Student: What is the target, and where does the binder sit?

Tutor: It is an inorganic triphosphatase from Bacteroidota, possibly just one domain. The site lies mostly on its strands, with a few loop residues.

Student: Here is the target sequence: MNLIDKYGSSDKYGLRIQQGRYYSMKKEIERKFLVTGEYQSKAFAQNKIKQGYLCRSSGRTVRIRISNEKGYLTIKGASDASGMERYEWEKEIPLSEAGELMELCEPGTIDKTRYLIQNGKHLFEVDEFHGENQGLVIAEIELASKNETFILPDFIGEEVTGDRRYYNSQLTKQPFTTW

And the starting binder, a nanobody: QVQLVESGGGLVQAGGSLRLSCAASGNISNVFAVGWYRQTPGSQRELVATILNVFSSSAGNTNYVDSVKGRFTISGDNAKNTVYLQMSSLKPEDTAVYYCNLIKTTDRKTHFEQYWGQGTQVTVSS

Predicted starting complex, target first:
């Protein structure tokens, strides 16, 4: 029985959490790839992302992200042995508060444009980095399970899943332009 | 869960017009994007047009593939939870199955779920 089922019976404060509304912590399963082909013309949308880290240790991250006009607070656990899976907790926060919290982040920020691309039944996120990470382009796909199959888009290159050099938190410490 | 029902396809002469409809039902909170894609036999589905945040009070930005700019218009009707593709000046190369796609954010807000309709055939004769 998971924590949601444990709390899903009677709650003297009147809360039911079977739908996962109070338990935002979920496993994120994703794979990452370098990009070798054209991607921009295939995107149906793009998001401008700026982010920083209040905590960026290899085992735990606390991230402030501004995506277009929305702010987010994200906490991630360590990657598992496969490099695909991390626990993630995330909440939207007021944009003004995200801006204030950004000032408390450790030195180094991520500035990127995220292109959103449909490929078969899957959504790919292609991140085009700017500033100190200029020249880096990474594609990501989130999966329902580690064994889920998908069609590789023609712009996909080498898989870099689990390579910590490409983690956004690590890129704030060792930017791509310094490699 | 979301259901999408497309309608409005059919046979039309070159230069003619059609309006496709995509009616959305179910849990349509947090819709990020609705788009039209088209597919010919032997090819992957290709983007035609997208409208962002269409079922919210915010203004929806639109995007079009170059081959349809000036001829196709995507729009939404929030009262009916419906997205339209108005197609004008149709050409034989517009012949395809047209699919509606809806993308919504999940509980985690930065992650997406997607839904597809069954498709509607558009055939443009010369």
């Amino acid at each position: 029985m998971n924590l949601i089922d444990k709390y899903g019976s009677s709650d003297k404060y009147g809360l039911r959490i079977q739908q996962g509304r109070y338990y935002s912590m979920k496993k994120e399963i994703e794979r990452k790839f370098l990009v070798t082909g054209e991607y921009q013309s295939k995107a149906f949308a793009q998001n401008k992302i700026k982010q920083g880290y209040l905590c960026r240790s290899s085992g735990r991250t606390v991230r402030i992200r501004i995506s277009n006009e929305k702010g987010y607070l994200t906490i991630k656990g360590a990657s598992d042995a496969s490099g695909m899976e991390r626990y993630e907790w995330e909440k939207e926060i007021p944009l003004s508060e995200a801006g204030e919290l950004m000032e408390l982040c450790e030195p180094g920020t991520i500035d990127k444009t995220r292109y959103l691309i449909q490929n078969g039944k899957h959504l790919f996120e292609v991140d085009e980095f700017h500033g100190e990470n200029q020249g880096l382009v990474i594609a990501e796909i989130e999966l329902a399970s580690k064994n889920e199959t998908f069609i590789l888009p023609d712009f996909i290159g080498e898989e870099v899943t689990g390579d910590r050099r490409y983690y956004n938190s690590q890129l704030t410490k060792q930017p791509f332009t310094t490699w | 869960q979301v259901q999408l029902v497309e309608s409005g396809g059919g046979l039309v002469q070159a230069g003619g017009s059609l309006r496709l409809s995509c009616a959305a039902s179910g849990n349509i909170s947090n819709v990020f994007a609705v788009g039209w894609y088209r597919q010919t036999p032997g090819s992957q589905r290709e983007l035609v047009a997208t409208i962002l945040n269409v079922f919210s009070s915010s203004a929806g930005n639109t995007n079009y593939v170059d081959s349809v700019k000036g001829r196709f218009t995507i729009s939404g009707d929030n009262a009916k939870n419906t997205v339209y593709l108005q197609m004008s000046s149709l050409k034989p190369e517009d012949t395809a199955v047209y699919y509606c796609n809806l993308i919504k954010t999940t509980d985690r807000k930065t992650h997406f779920e997607q839904y597809w309709g069954q498709g509607t055939q558009v055939t443009v004769s010369s």

Tutor: Numbering is sequential along each chain, with no antibody scheme. Every structure and binding change here is a computational prediction, not an observation.

Student: In the binder's CDR3, Asp107 forms a salt bridge with target Lys26, while Thr110 packs against and hydrogen-bonds to target Glu90. Is Asp107Glu + Thr110His worth it?

Tutor: Probably not; binding is predicted to fall. Glu107 finds no lasting partner, and His110 hydrogen-bonds to target Glu28, Arg65 and Arg114 instead. Binder Lys109 also nears the like-charged target Arg65. Either replacement could be responsible.

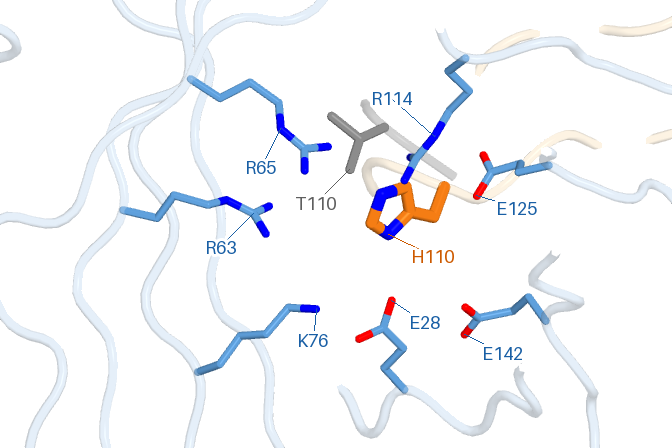
Thr110His near target Glu28, Arg65 and Arg114, with the old side chain gray, the new one orange and target residues blue. Throughout, dashed lines are the polar contacts of just the one model drawn; the discussion ignores those that don't recur across predictions.

Student: Binder Thr50, in CDR2, rests on target Phe44, and Gln114, in CDR3, hydrogen-bonds to target Gln118 and the Lys121 backbone. Would Thr50Val + Gln114Arg hurt?

Tutor: No, no real effect is predicted, so neither is kept. Val50 still meets Phe44. Arg114 retains the backbone bond and lies against target His122 and Leu123. Binder Tyr37 gains a bond to Gln118, but Thr110 loses Glu90, so gains and losses may cancel.

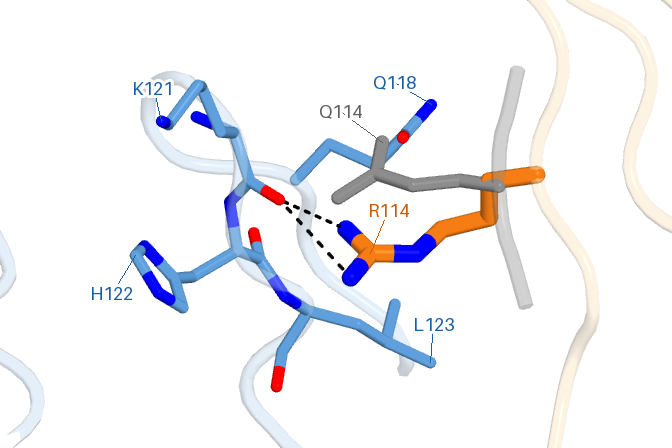
Gln114Arg with target Gln118, Lys121, His122 and Leu123.

Student: Would Asp107Val, at the binder's salt bridge to target Lys26, disrupt binding?

Tutor: Yes, binding is predicted to weaken. Valine makes no stable contact. Since glutamate also misses Lys26, this pairing probably needs both aspartate's charge and its short reach.

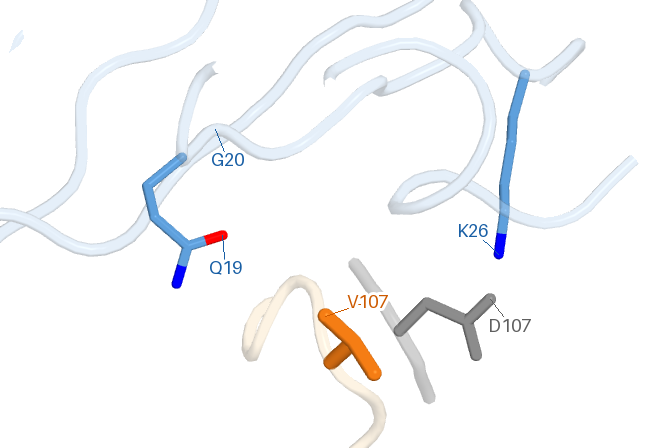
Asp107Val with target Gln19, Gly20 and Lys26.

Student: Binder Phe32, in CDR1, covers target Phe44, Ala45 and Leu116, and Leu52, in CDR2, touches Ala45. Imagine Phe32Val + Leu52Ile. How would affinity compare?

Tutor: Predicted affinity is lower. Ile52 keeps Ala45, but Val32 reaches only Phe44. The binder shifts, and its CDR3 loses polar contacts with target Glu88, Glu90 and Glu142. Reduced hydrophobic coverage may unsettle it, though the two replacements aren't separated.

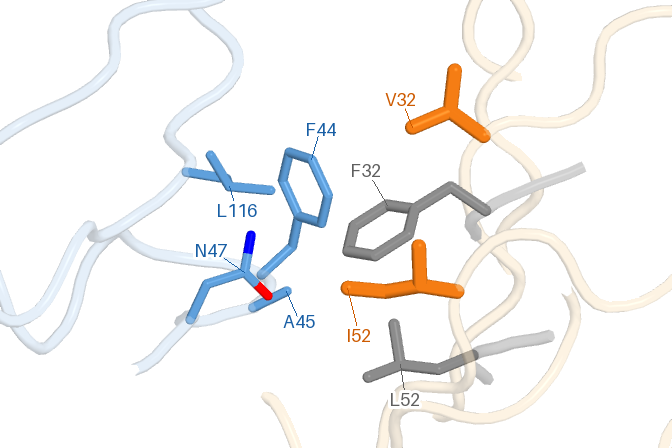
Phe32Val + Leu52Ile with target Phe44, Ala45 and Leu116.

Student: Is Thr110Asn worthwhile, where the binder's threonine holds target Glu90?

Tutor: Probably not; weaker binding is expected. The binder shifts, and Asn110 only grazes target Glu28, Glu125 and Glu142. New polar contacts form elsewhere, but binder His111 loses its bond to target Glu88. Polarity alone apparently cannot replace threonine's fit.

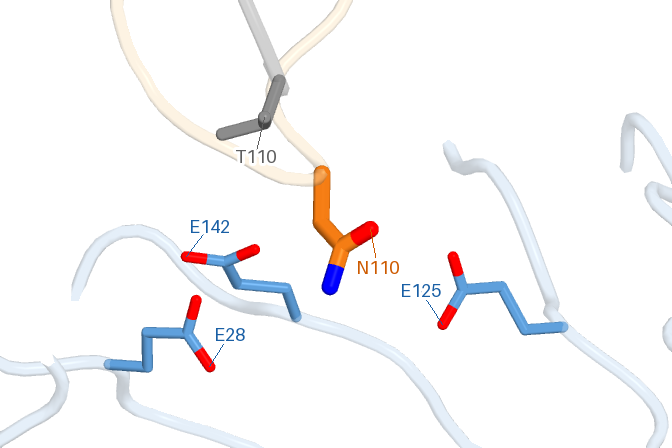
Thr110Asn near target Glu28, Glu125 and Glu142, with the old binder laid onto the new pose.

Student: Binder Asn101, in CDR3, hydrogen-bonds to target Gln118, and Thr110 to Glu90. Would Asn101His + Thr110Leu hurt?

Tutor: Yes, it's predicted to hurt badly. No reliable binding arrangement emerges, so new contacts can't be read. Both side chains grow and leucine lacks a hydroxyl, but the cause stays uncertain.

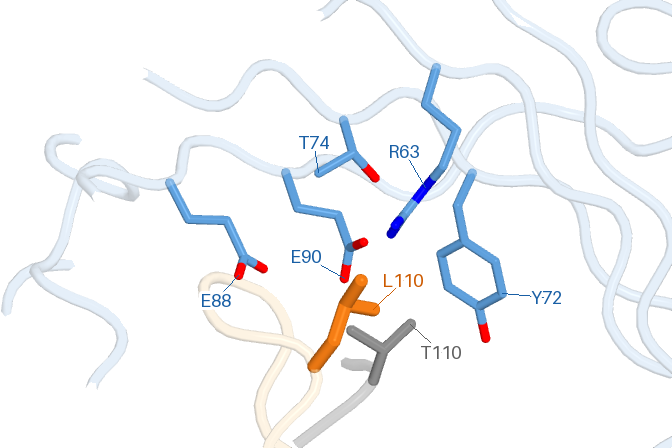
Thr110Leu near target Tyr72, Glu88 and Glu90, with the variant laid onto the earlier pose.

Student: Binder Thr50 sits against target Phe44. Would Thr50Phe disrupt binding?

Tutor: Yes, severe disruption is predicted, and the binder can't be placed with confidence. Two aromatic rings can stack well, but this space probably fits only something threonine-sized.

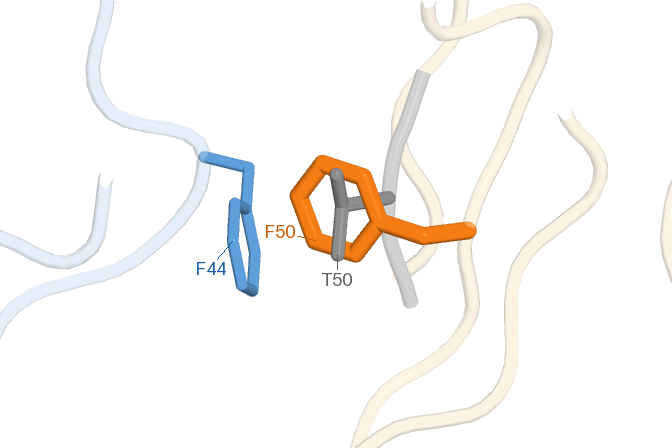
Thr50Phe beside target Phe44.

Student: Binder Thr50 meets target Phe44, and Phe112, in CDR3, lies on target Leu116 and Leu123. How would affinity compare with Thr50Val + Phe112Tyr?

Tutor: Predicted affinity is higher, making this the best design so far. Both positions keep their partners, so the contacts don't explain the gain. Valine may suit a nonpolar ring, and tyrosine adds a hydroxyl, but neither is tested alone.

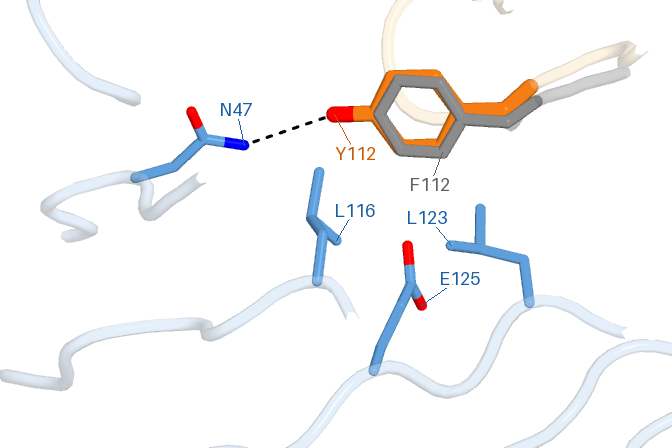
Phe112Tyr with target Asn47, Leu116, Leu123 and Glu125.

Student: In that design, CDR3's Ile103 leans on target Phe44, and Thr110 contacts target Tyr72 and Glu90. Is Ile103Pro + Thr110Phe worth adding?

Tutor: Probably not; binding is predicted to fall sharply, with no dependable placement. Proline could distort the backbone, or phenylalanine could crowd threonine's spot.

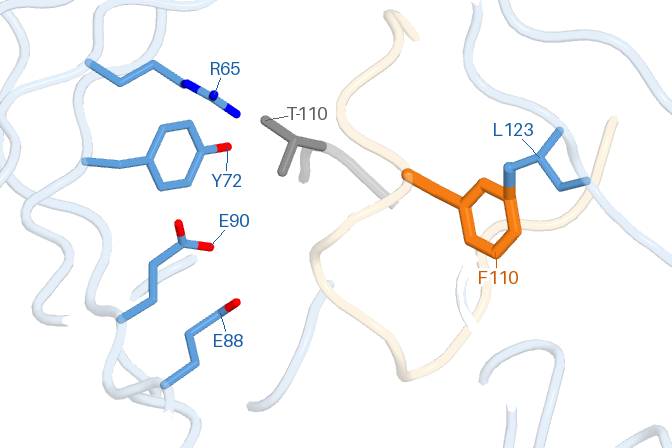
Thr110Phe with target Arg65, Tyr72, Glu88 and Glu90.

Student: Binder Arg108, in CDR3, lies against target Lys26 and forms salt bridges with Glu88 and Glu142. Would Arg108Gly hurt?

Tutor: No, it's predicted to help greatly, and it joins Val50 and Tyr112 in the best design so far. Gly108 makes a backbone-to-backbone hydrogen bond with target Glu92. Binder Gln44 gains target Gly120, while binder Leu47, Asn101 and Lys109 each lose a contact. Glycine's flexibility probably lets the loop settle against the strand, outweighing the salt bridges.

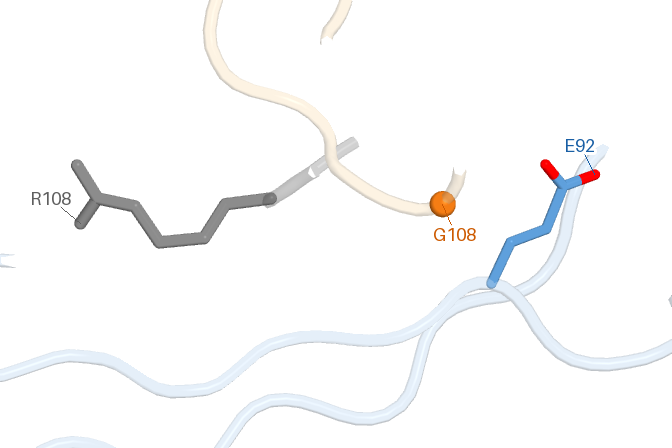
Arg108Gly with target Glu92, with the old binder laid onto the new pose.

Student: Binder Ala33, in CDR1, just brushes target Phe44, and Val50 packs against it. Would Ala33Val + Val50Ile disrupt binding?

Tutor: Yes, a large loss is predicted. Both new side chains contact Phe44, but binder Leu52 leaves target Ala45. The added bulk may hold the surfaces apart.

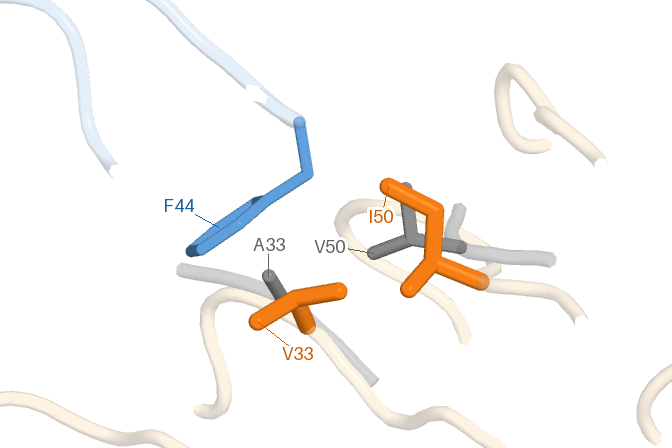
Ala33Val + Val50Ile around target Phe44.

Student: Binder Gly108 bonds to the backbone of target Glu92. Tyr112 lies on target Leu116 and Leu123, and now hydrogen-bonds to Asn47. Imagine reverting both, Gly108Arg + Tyr112Phe. How would affinity compare?

Tutor: Predicted affinity is much lower. Arg108 trades Glu92 for target Lys26 and Glu88, and Phe112 keeps only Leu123. The binder's framework regains contacts at Phe44 but loses target Gly120 and Lys121. This fits glycine's earlier benefit, leaving tyrosine's share unknown.

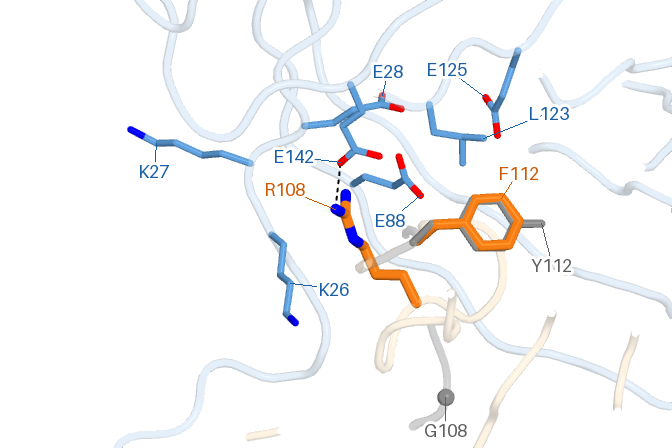
Gly108Arg + Tyr112Phe near target Lys26, Glu88 and Leu123, with the old binder laid onto the new pose.

Student: Binder Leu52 rests on target Ala45. Is Leu52Tyr worth it?

Tutor: Probably not; a steep drop in binding is predicted. Tyr52 moves to target Phe44, packing there and bonding to its backbone, while binder Val50 loses that ring. Despite a new bond from binder Trp116 to the target's Lys121 backbone, tyrosine seems to displace better packing.

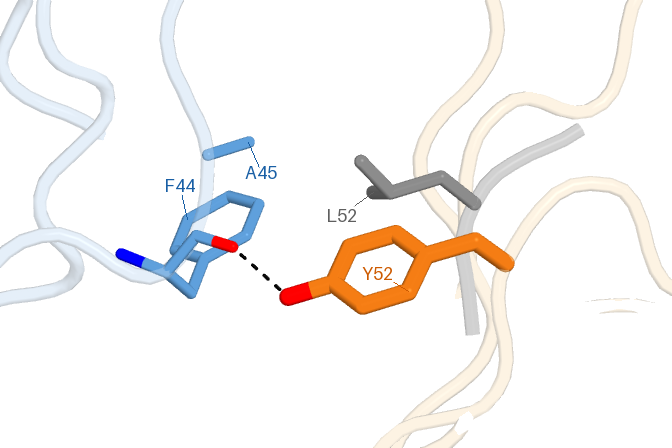
Leu52Tyr with target Phe44 and Ala45.

Student: Binder Gly108 bonds to target Glu92. His111, also in CDR3, sits among target Lys26, Glu28, Glu88 and Glu142, hydrogen-bonding to the last two. Would Gly108Trp + His111Lys hurt?

Tutor: Yes, it's predicted to hurt a lot. Trp108 touches target Tyr23, Lys26, Glu88 and Trp89, and Lys111 forms salt bridges with Glu28, Glu88 and Glu142. Yet the Glu92 bond disappears, as does binder Gln44's contact with target Gly120. The loop's fit may matter more than added contacts.

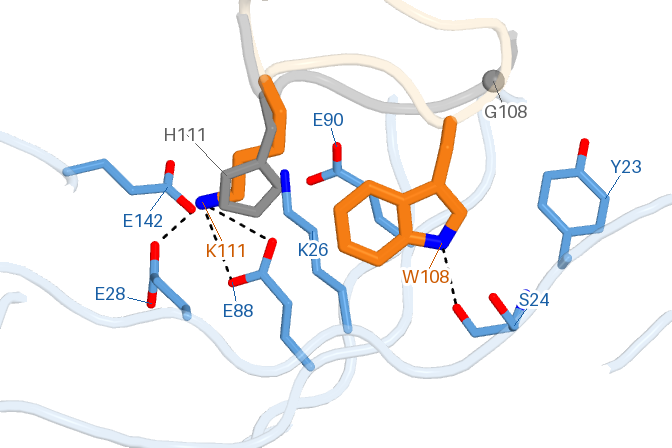
Gly108Trp + His111Lys with target Tyr23, Lys26, Glu28, Glu88 and Glu142.

Student: Would Ala33Val alone disrupt binding, given that the binder's alanine hardly reaches target Phe44?

Tutor: Yes, predicted binding falls, though less than with Val50Ile included. Val33 packs against Phe44, and binder Leu52 again loses target Ala45. Valine here appears sufficient to disturb the packing, and isoleucine at 50 probably compounds it.

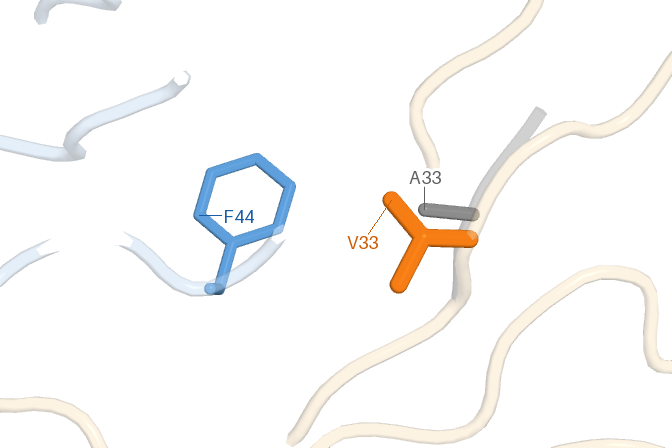
Ala33Val beside target Phe44.

Student: Binder Thr110 contacts target Tyr72 and Glu90, and Gln114 bonds to target Gln118 and the Lys121 backbone. How would affinity compare with Thr110Asn + Gln114Glu?

Tutor: Predicted affinity is far lower. The binder docks differently, with Asn110 bonding to target Lys26 and Glu114 holding nothing steadily. Thr110Asn was unfavorable earlier, and glutamate lacks glutamine's hydrogen-bond donor, so both may contribute.

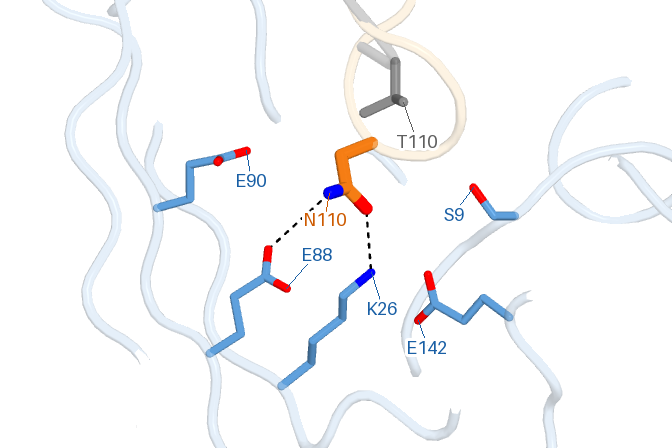
Thr110Asn near target Lys26, Glu88 and Glu90, with the old binder laid onto the new pose.

Student: Binder Thr110 holds target Glu90, and His111 bonds to target Glu88 and Glu142. Is Thr110Val + His111Lys worth it?

Tutor: Probably not; binding is predicted to decline. Val110 keeps the packing on target Tyr72 and Glu90 and the backbone bond, but loses the hydroxyl's bond. Lys111 again pairs with the three glutamates, without histidine's packing. Either loss could matter.

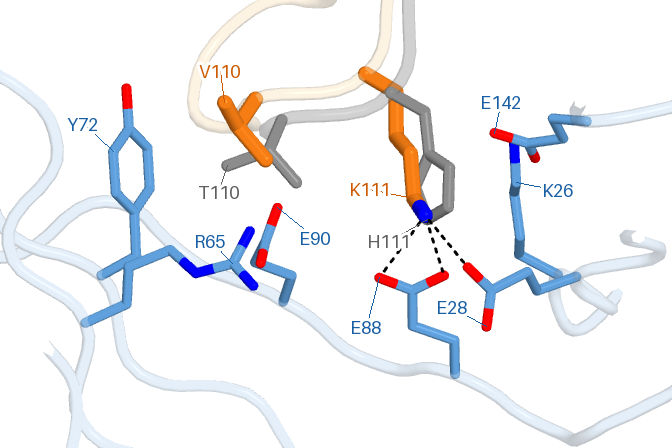
Thr110Val + His111Lys with target Glu28, Tyr72, Glu88, Glu90 and Glu142.

Student: Which design is best overall?

Tutor: The one carrying Thr50Val + Arg108Gly + Phe112Tyr, with a confidently modelled interface and much better predicted binding than the start.

Its sequence is: QVQLVESGGGLVQAGGSLRLSCAASGNISNVFAVGWYRQTPGSQRELVAVILNVFSSSAGNTNYVDSVKGRFTISGDNAKNTVYLQMSSLKPEDTAVYYCNLIKTTDGKTHYEQYWGQGTQVTVSS

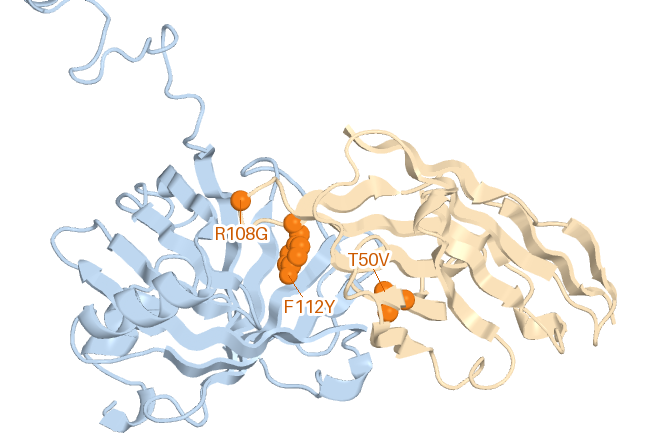
The whole final complex, target pale blue and binder pale orange, with side chains that differ from the start as orange spheres.

Student: So what does this target want from a binder?

Tutor: Around the target's Phe44, Ala45 and Leu116, the predictions favor snug hydrophobic packing from binder Phe32, Val50, Leu52 and Ile103, with a small alanine at 33. Extra bulk at 33, 50 or 52 is disfavored.

In CDR3, they favor aspartate at 107, flexible glycine at 108 for backbone pairing with target Glu92, and threonine at 110 against target Glu90. Every variant replacing that threonine does worse. With less certainty, they favor histidine at 111 among the target's glutamates, an aromatic ring at 112 over target Leu116 and Leu123, and a hydrogen-bond donor at 114 for the target's Lys121 backbone. Avoid trading those fits for larger side chains or extra salt bridges, since more contacts often accompany weaker predicted binding here.